Reading a nanobody interface, one candidate at a time

The surface this nanobody covers lies on a DUF5615 domain-containing protein from Bacteroidota. It combines a helical face with a strand near the end of the chain, and both mix hydrophobic side chains with polar and charged ones. All structures and binding effects described here come from computation, not experiment.

The target sequence: MRLKFFIDAHLPQSLVSFFSEHDVVHSSELSEGNLTSDKTINALSIAELRIVITKDSDFYYSYLAVKEPYKLVLVKLGNMRLKDLKKYFEQNAPQIITLMQESSFIILEPEKIRILE

The starting nanobody: EVQLVESGGGVVQPGGSLRLSCAASGFTSGIKVEEWVRQAPGKGPEWVSSILQRSLMILYADSVKGRFTISRDNSKNTLYLQMNSLRPEDTALYYCARGDGVSPDGGGKLYDYSSQGTLVTVSS

Backbone model:
């Protein structure tokens, strides 16, 4: 199944390439670019059935409270160098894609991909 | 508490097959995933395969995809790993583990509940 992803401004645009077989948008591609508000991101996520990939824990709280965004991948990998972050996604994007076929909320940690819903 | 007891390890020639079993007893809340992790001599843990407990969705490491099959028998609370087309690089101590998430591909650690391990040796 082909999924739709939205990668938040706090993550590098280069991560798009690891999800290239799917419909992927980075916030820099939107009209407001990297200044796109969380409210706008949540609205687009719901309207387009887009899975939000973000480091911003505000999405975690909105997901718990009101189920926004549509689906959430929360990145809790700490302060990784860009090289290490890209390696993590290169190795794990297939696993993330597979998990998000049925899960609504996962958290990426260095040694565990935690499933919340 | 939870106990995981694995069996089925042994010595096999390249191209051969083995089936590992991991019986679980006890009760835990918050368990969502069952998985196999292996550790070759002198190396760190390596994730092999996971099955989500509720949906039975299955994940495999790239190194074993197409050769290994994870499954479970709910009536026996037992996790299985069918290993076909075994290679010398599959030689490792194999652990089963349970937790609230999957190990990342290319890594892995023994999590909240893991077994003692069963040795699989693939050699000619």
């Amino acid at each position: 199944m082909r999924l739709k992803f939205f990668i938040d401004a706090h993550l590098p645009q280069s991560l798009v390439s690891f999800f290239s077989e799917h419909d992927v948008v980075h916030s820099s591609e939107l009209s407001e670019g990297n200044l796109t508000s969380d409210k706008t991101i949540n609205a687009l996520s719901i309207a387009e059935l887009r899975i939000v990939i973000t480091k911003d824990s505000d999405f975690y709280y909105s997901y718990l409270a009101v189920k926004e965004p549509y689906k959430l991948v929360l990145v809790k990998l700490g302060n990784m160098r860009l090289k290490d972050l890209k390696k993590y996604f290169e190795q794990n994007a297939p696993q993330i894609i597979t998990l998000m076929q049925e899960s609504s909320f996962i958290i990426l940690e260095p040694e565990k991909i935690r499933i919340l819903e | 508490e939870v106990q995981l007891v694995e069996s089925g390890g042994g010595v096999v020639q390249p191209g051969g097959s083995l089936r590992l079993s991991c019986a679980a007893s006890g009760f835990t809340s918050g368990i969502k995933v069952e998985e196999w992790v292996r550790q070759a001599p002198g190396k760190g843990p390596e994730w092999v395969s996971s099955i989500l407990q509720r949906s039975l969705m299955i994940l495999y490491a790239d190194s074993v995809k197409g050769r290994f099959t994870i499954s479970r028998d709910n009536s026996k609370n037992t996790l299985y790993l069918q290993m076909n087309s075994l290679r010398p690089e599959d030689t490792a101590l194999y652990y089963c583990a349970r937790g609230d998430g999957v190990s990342p591909d290319g890594g892995g650690k023994l999590y909240d509940y893991s077994s003692q391990g069963t040795l699989v040796t693939v050699s000619s």

Residues are numbered sequentially along each chain, not by an antibody scheme. Each candidate is made from the current lead and compared with it. The first lead is the starting nanobody, which cannot be placed on the target with confidence.

What does V102F, an aromatic swap in the binder's framework, do? It is predicted to weaken binding. Neither version has a reliable pose, so contacts cannot explain why.

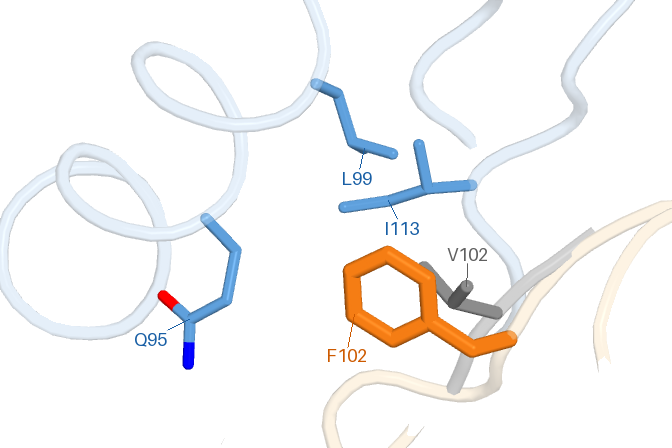
V102F, with the old side chain in gray, the new in orange, and target Q95, L99 and I113 in blue. These views use one predicted model apiece and draw its polar contacts as dashes; the discussion ignores those that don't recur across predictions.

How does P104N, which trades a nearby rigid proline for a polar amide, fare? It is expected to reduce affinity. The binder's placement stays uncertain, leaving no contacts to interpret.

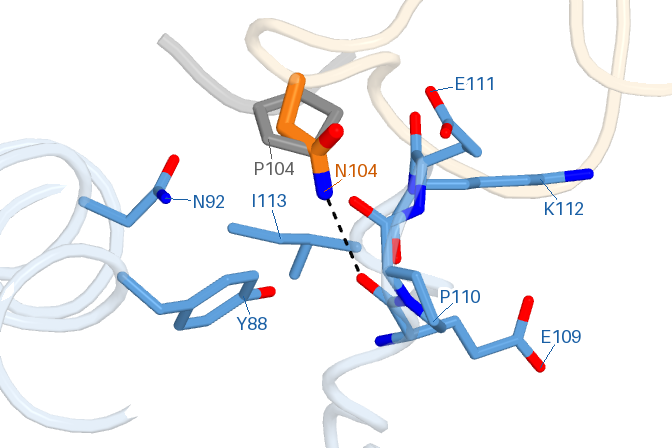
P104N with target Y88, E111, K112 and I113.

What if G101K adds a long, positive side chain to the same stretch? Binding is predicted to weaken, again without a dependable structure to explain it. The start remains the current lead.

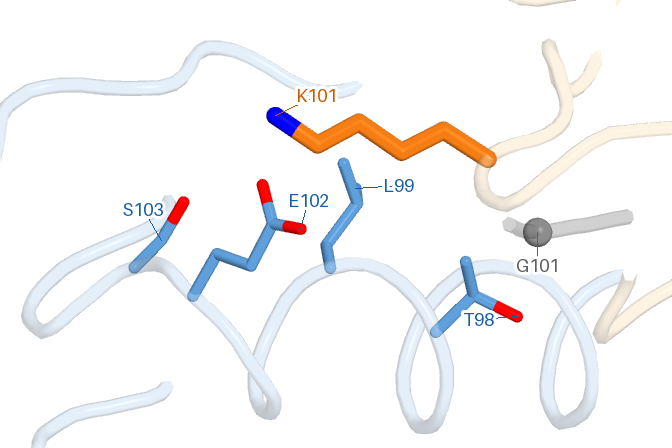
G101K, the old binder laid onto the new pose, with target T98, L99 and E102.

What about a small, branched hydrophobe in place of the proline, P104V? This swap is predicted to strengthen binding and becomes the current lead. A credible pose appears, with binder V104 against target Y88, E111, K112 and I113 and a backbone hydrogen bond to E111. Valine has the backbone NH that proline lacks, but so does asparagine, so nonpolar packing probably matters too.

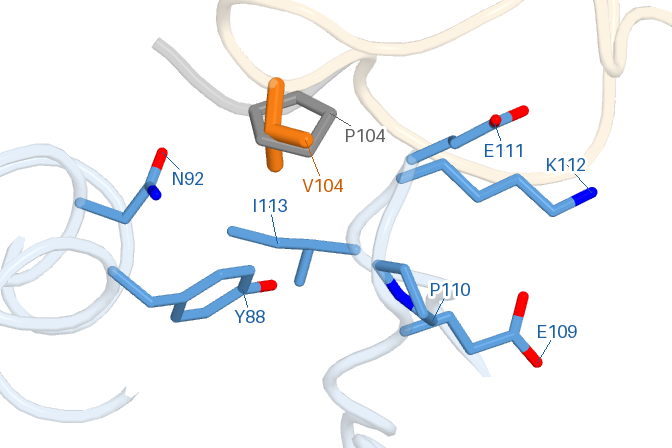
P104V with target Y88, E111, K112 and I113.

Does the framework swap K109H matter? Affinity is expected to stay about the same, and the swap is not kept. The lysine only grazes target E111, while histidine rests against target K112, apparently an even trade.

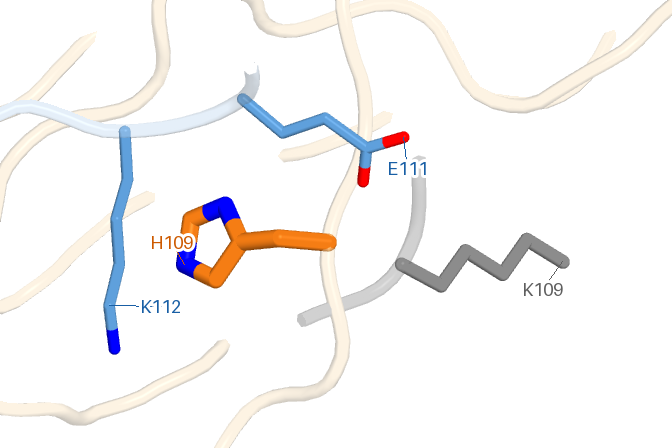
K109H with target E111 and K112.

How does CDR2 respond to L52H? The swap is predicted to weaken binding. Leucine lies against target I115, and with histidine the pose becomes uncertain. A polar ring may suit this hydrophobic spot poorly.

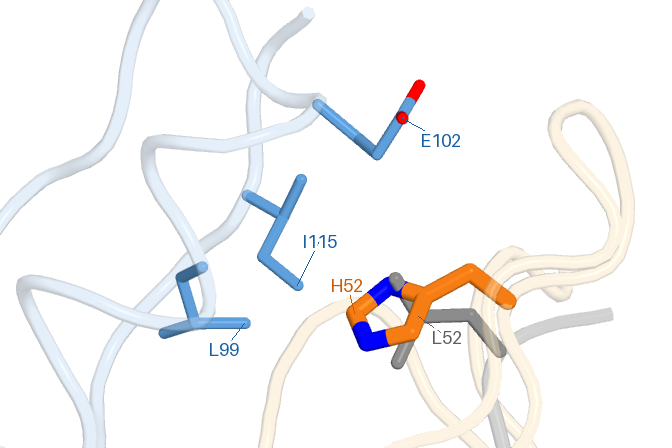
L52H with target L99, E102 and I115.

What follows from S55Y, also in CDR2? It is expected to reduce affinity sharply. Serine hydrogen-bonds to target E102, whereas the tyrosine candidate has no trustworthy placement. Its hydroxyl, at the end of a bulky ring, probably cannot take over the bond.

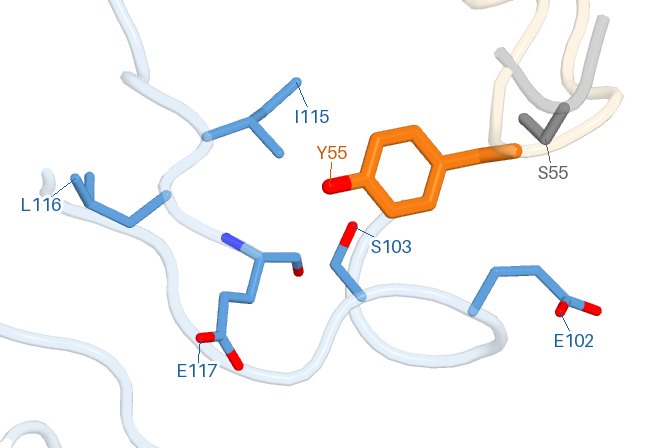
S55Y with target E102, I115 and L116.

And tyrosine in CDR1, through K32Y? Predicted binding is much weaker. Lysine hydrogen-bonds to the backbone of target I115 and L116, and without it the binder finds no clear position. A flexible chain tipped with an amine seems well suited to reaching those backbone oxygens.

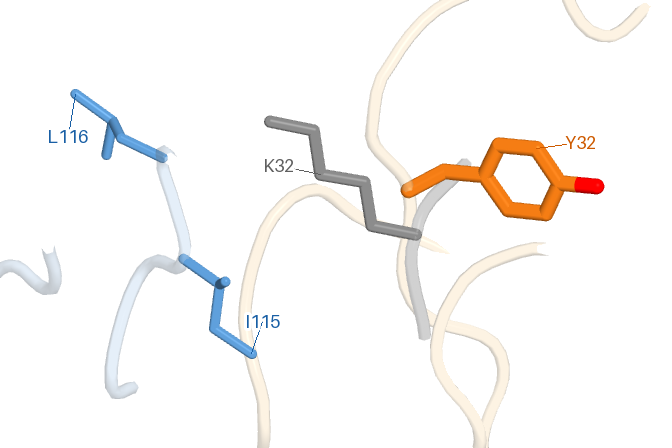
K32Y with target I115 and L116.

What happens when L110G removes a framework side chain? It is expected to enhance affinity greatly and joins P104V in the current lead. Leucine leans on target E111, while glycine only brushes E111 and K112. Elsewhere, binder M57 gains packing on target L99 and binder L59 on target Q95, although binder V104 loses its contact with target I113. Less bulk or a freer backbone may let CDR2 settle against the helical face.

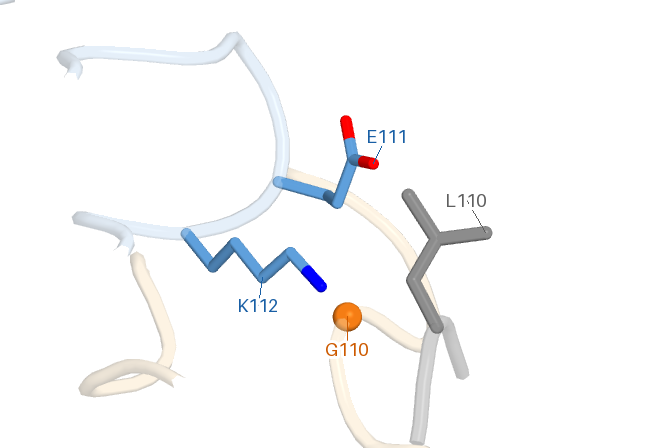
L110G with target E111 and K112.

What of the opposite move nearby, G107W? It is predicted to weaken binding markedly. Glycine skims target P110 and E111, whereas tryptophan lies on target Q95 and T98. Binder D112 gains a salt bridge to target K112, but binder W47 and L59 lose target Q95, and binder L52 loses target L99. The large ring appears to displace existing packing.

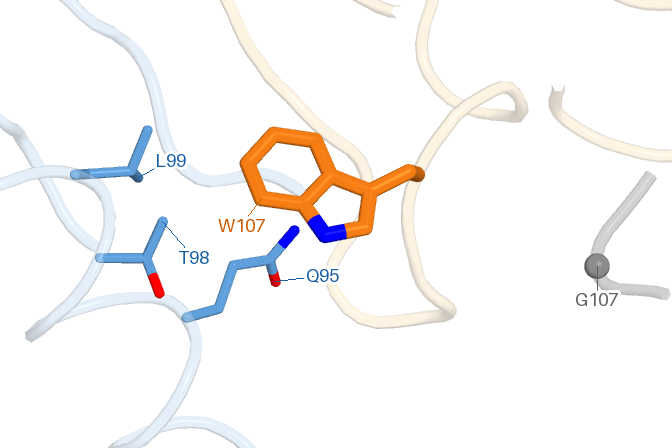
G107W, the old binder laid onto the new pose, with target Q95, T98 and L99.

How much does shortening a CDR2 side chain with L59V change? A large drop in affinity is expected. Leucine spans target Q95, T98 and L99, but valine reaches only T98, suggesting that length matters here as well as hydrophobicity.

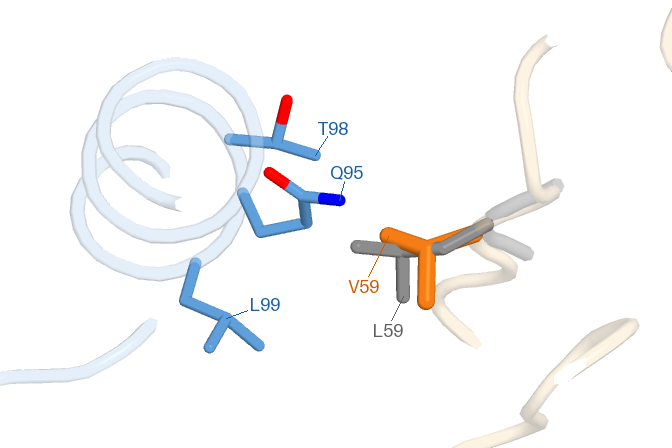
L59V with target Q95, T98 and L99.

What does removing a framework charge with D105A do? It is predicted to strengthen binding and is carried forward. Aspartate has no lasting partner, while alanine nestles against target Q91 and hydrogen-bonds through its backbone to target N92. A small neutral group may approach more easily than a carboxylate, which is costly to strip of water.

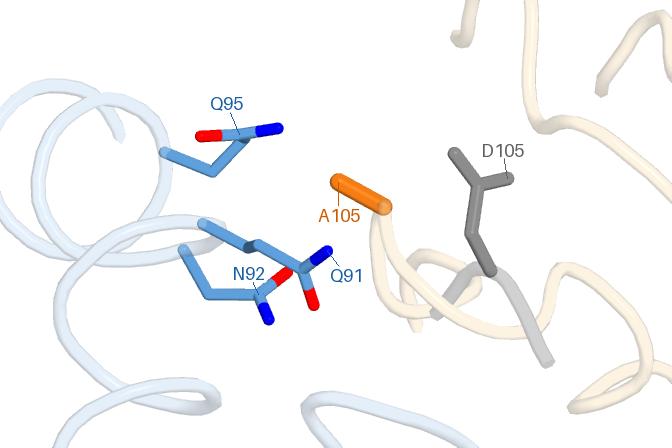
D105A with target Q91, N92 and Q95.

Does trimming have the same effect in V102A? This swap is expected to reduce affinity substantially. The backbone hydrogen bond to target I113 survives, but packing on target L99 disappears, as does the bond from binder S55 to target E102. Valine seems to tie the strand pairing to the helical face.

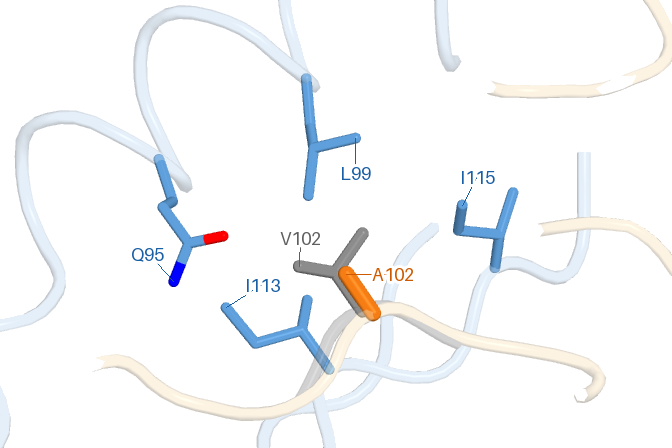
V102A with target L99, I113 and I115.

How do three framework swaps, D100Q/V102W/K109H, fare together? They are predicted to weaken binding greatly, and the pose is no longer reliable. In the current lead, binder D100 forms salt bridges with target K112 and R114, binder V102 meets target L99, and binder K109 lightly touches target E111. Lost charge and added bulk are both plausible causes, but this candidate cannot separate them.

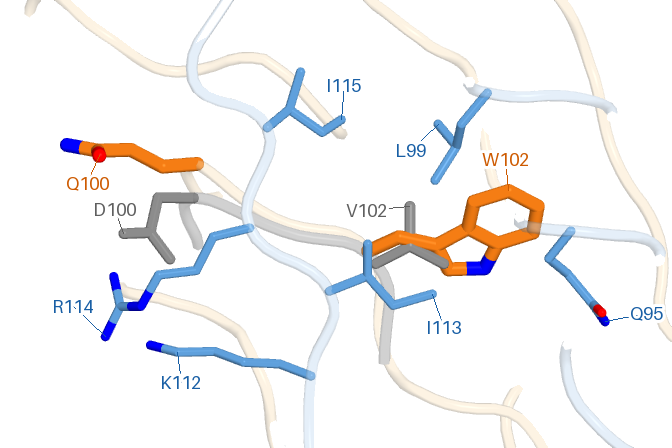
V102W and D100Q with target L99, K112, I113 and R114.

What comes of reworking CDR2 with L52V/M57T/I58P? The set is expected to enhance affinity, and all three enter the current lead. Binder position 52 eases from packing on target L99 and I115 to glancing contact. Position 57 exchanges packing on target T98, L99 and E102 for a hydrogen bond to E102. Proline 58 just reaches target T98, where isoleucine had no steady contact. The new bond or a stiffer loop could help, but no single swap can be credited.

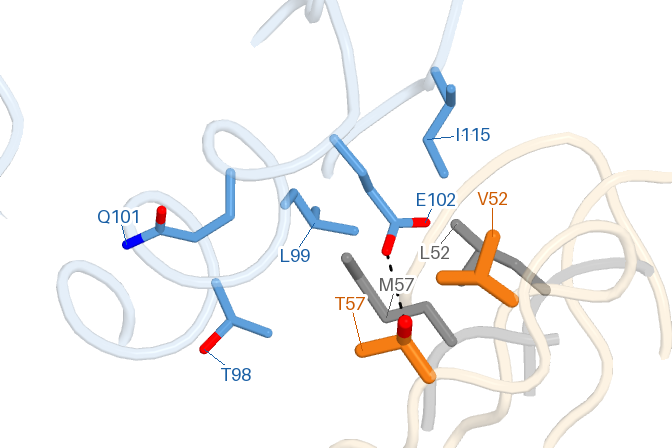
M57T and L52V with target T98, L99, E102 and I115.

Where does the framework combination G101K/V102I/D112S land? It is predicted to weaken binding considerably. Binder G101 only grazed the target strand, while lysine presses on target K112 and R114, close to the latter's positive charge. Binder I102 keeps the backbone bond but packs against target Q95 and I113 instead of L99. Binder position 112 has no stable contact either way.

Binder V33, T57 and S103 gain contacts, yet binder D100 loses its salt bridge to target K112 and its packing on R114. Charge repulsion may contribute, though the swaps are not isolated here.

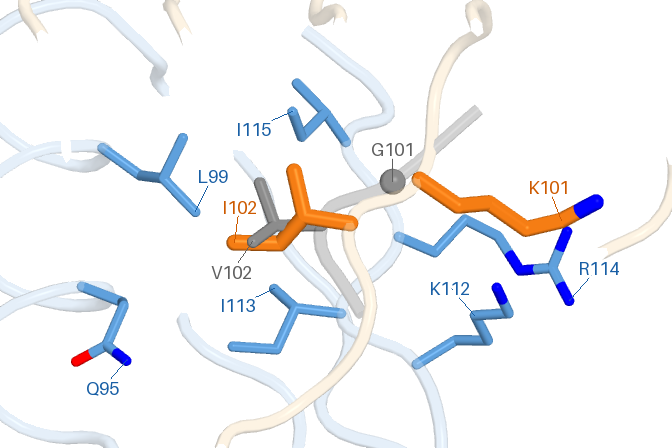
V102I and G101K with target Q95, L99, K112, I113 and R114.

What about S55M/A105L/K109H, spanning CDR2 and the framework? It is expected to reduce affinity, so the current lead stands. Methionine replaces serine's hydrogen bond to target E102 with packing on L99 and E102. Leucine keeps alanine's contacts, and histidine loses the backbone hydrogen bond that binder K109 now makes to target E111.

Binder V52 gains packing on target I115, and the backbones of binder L56 and T57 bond to target E102. However, binder K32, L59 and V102 lose packing on target I115, Q95 and L99, respectively. The losses seem to outweigh the gains, with no one swap clearly responsible.

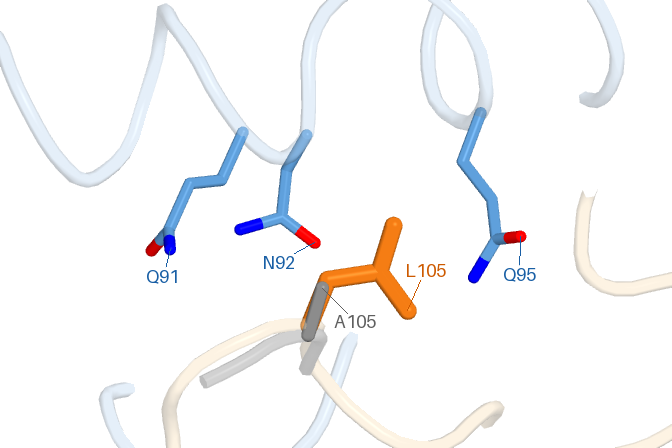
A105L with target Q91, N92 and Q95.

The best-ranked design carries L52V/M57T/I58P/P104V/D105A/L110G. It has a confidently modelled interface and is predicted to bind far more strongly than the start.

Its sequence: EVQLVESGGGVVQPGGSLRLSCAASGFTSGIKVEEWVRQAPGKGPEWVSSIVQRSLTPLYADSVKGRFTISRDNSKNTLYLQMNSLRPEDTALYYCARGDGVSVAGGGKGYDYSSQGTLVTVSS

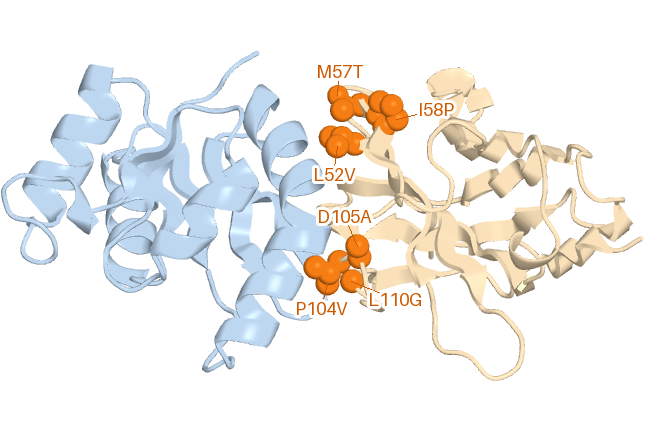
The whole final complex, with the target pale blue, the binder pale orange and side chains that differ from the start as orange spheres.

Against this target, the predictions favor a binder that pairs with the strand while covering the helical face. Binder D100, V102 and V104 make backbone hydrogen bonds to target I115, I113 and E111, respectively. The favored side chains are an acid at 100 for target K112 and R114, and compact hydrophobic valines at 102 and 104 for target L99 and Y88. Binder K32 holds the backbone at the strand's end.

On the helical side, the predictions favor binder W47 against target Q95, a leucine's reach at binder 59, and small hydroxyl residues at binder 55 and 57 facing target E102. Alanine at binder 105 and glycine at 110 appear to allow a close fit. They disfavor aromatic replacements at binder 32, 52, 55, 102 and 107, shorter side chains at 59 and 102, and probably a positive charge beside target R114.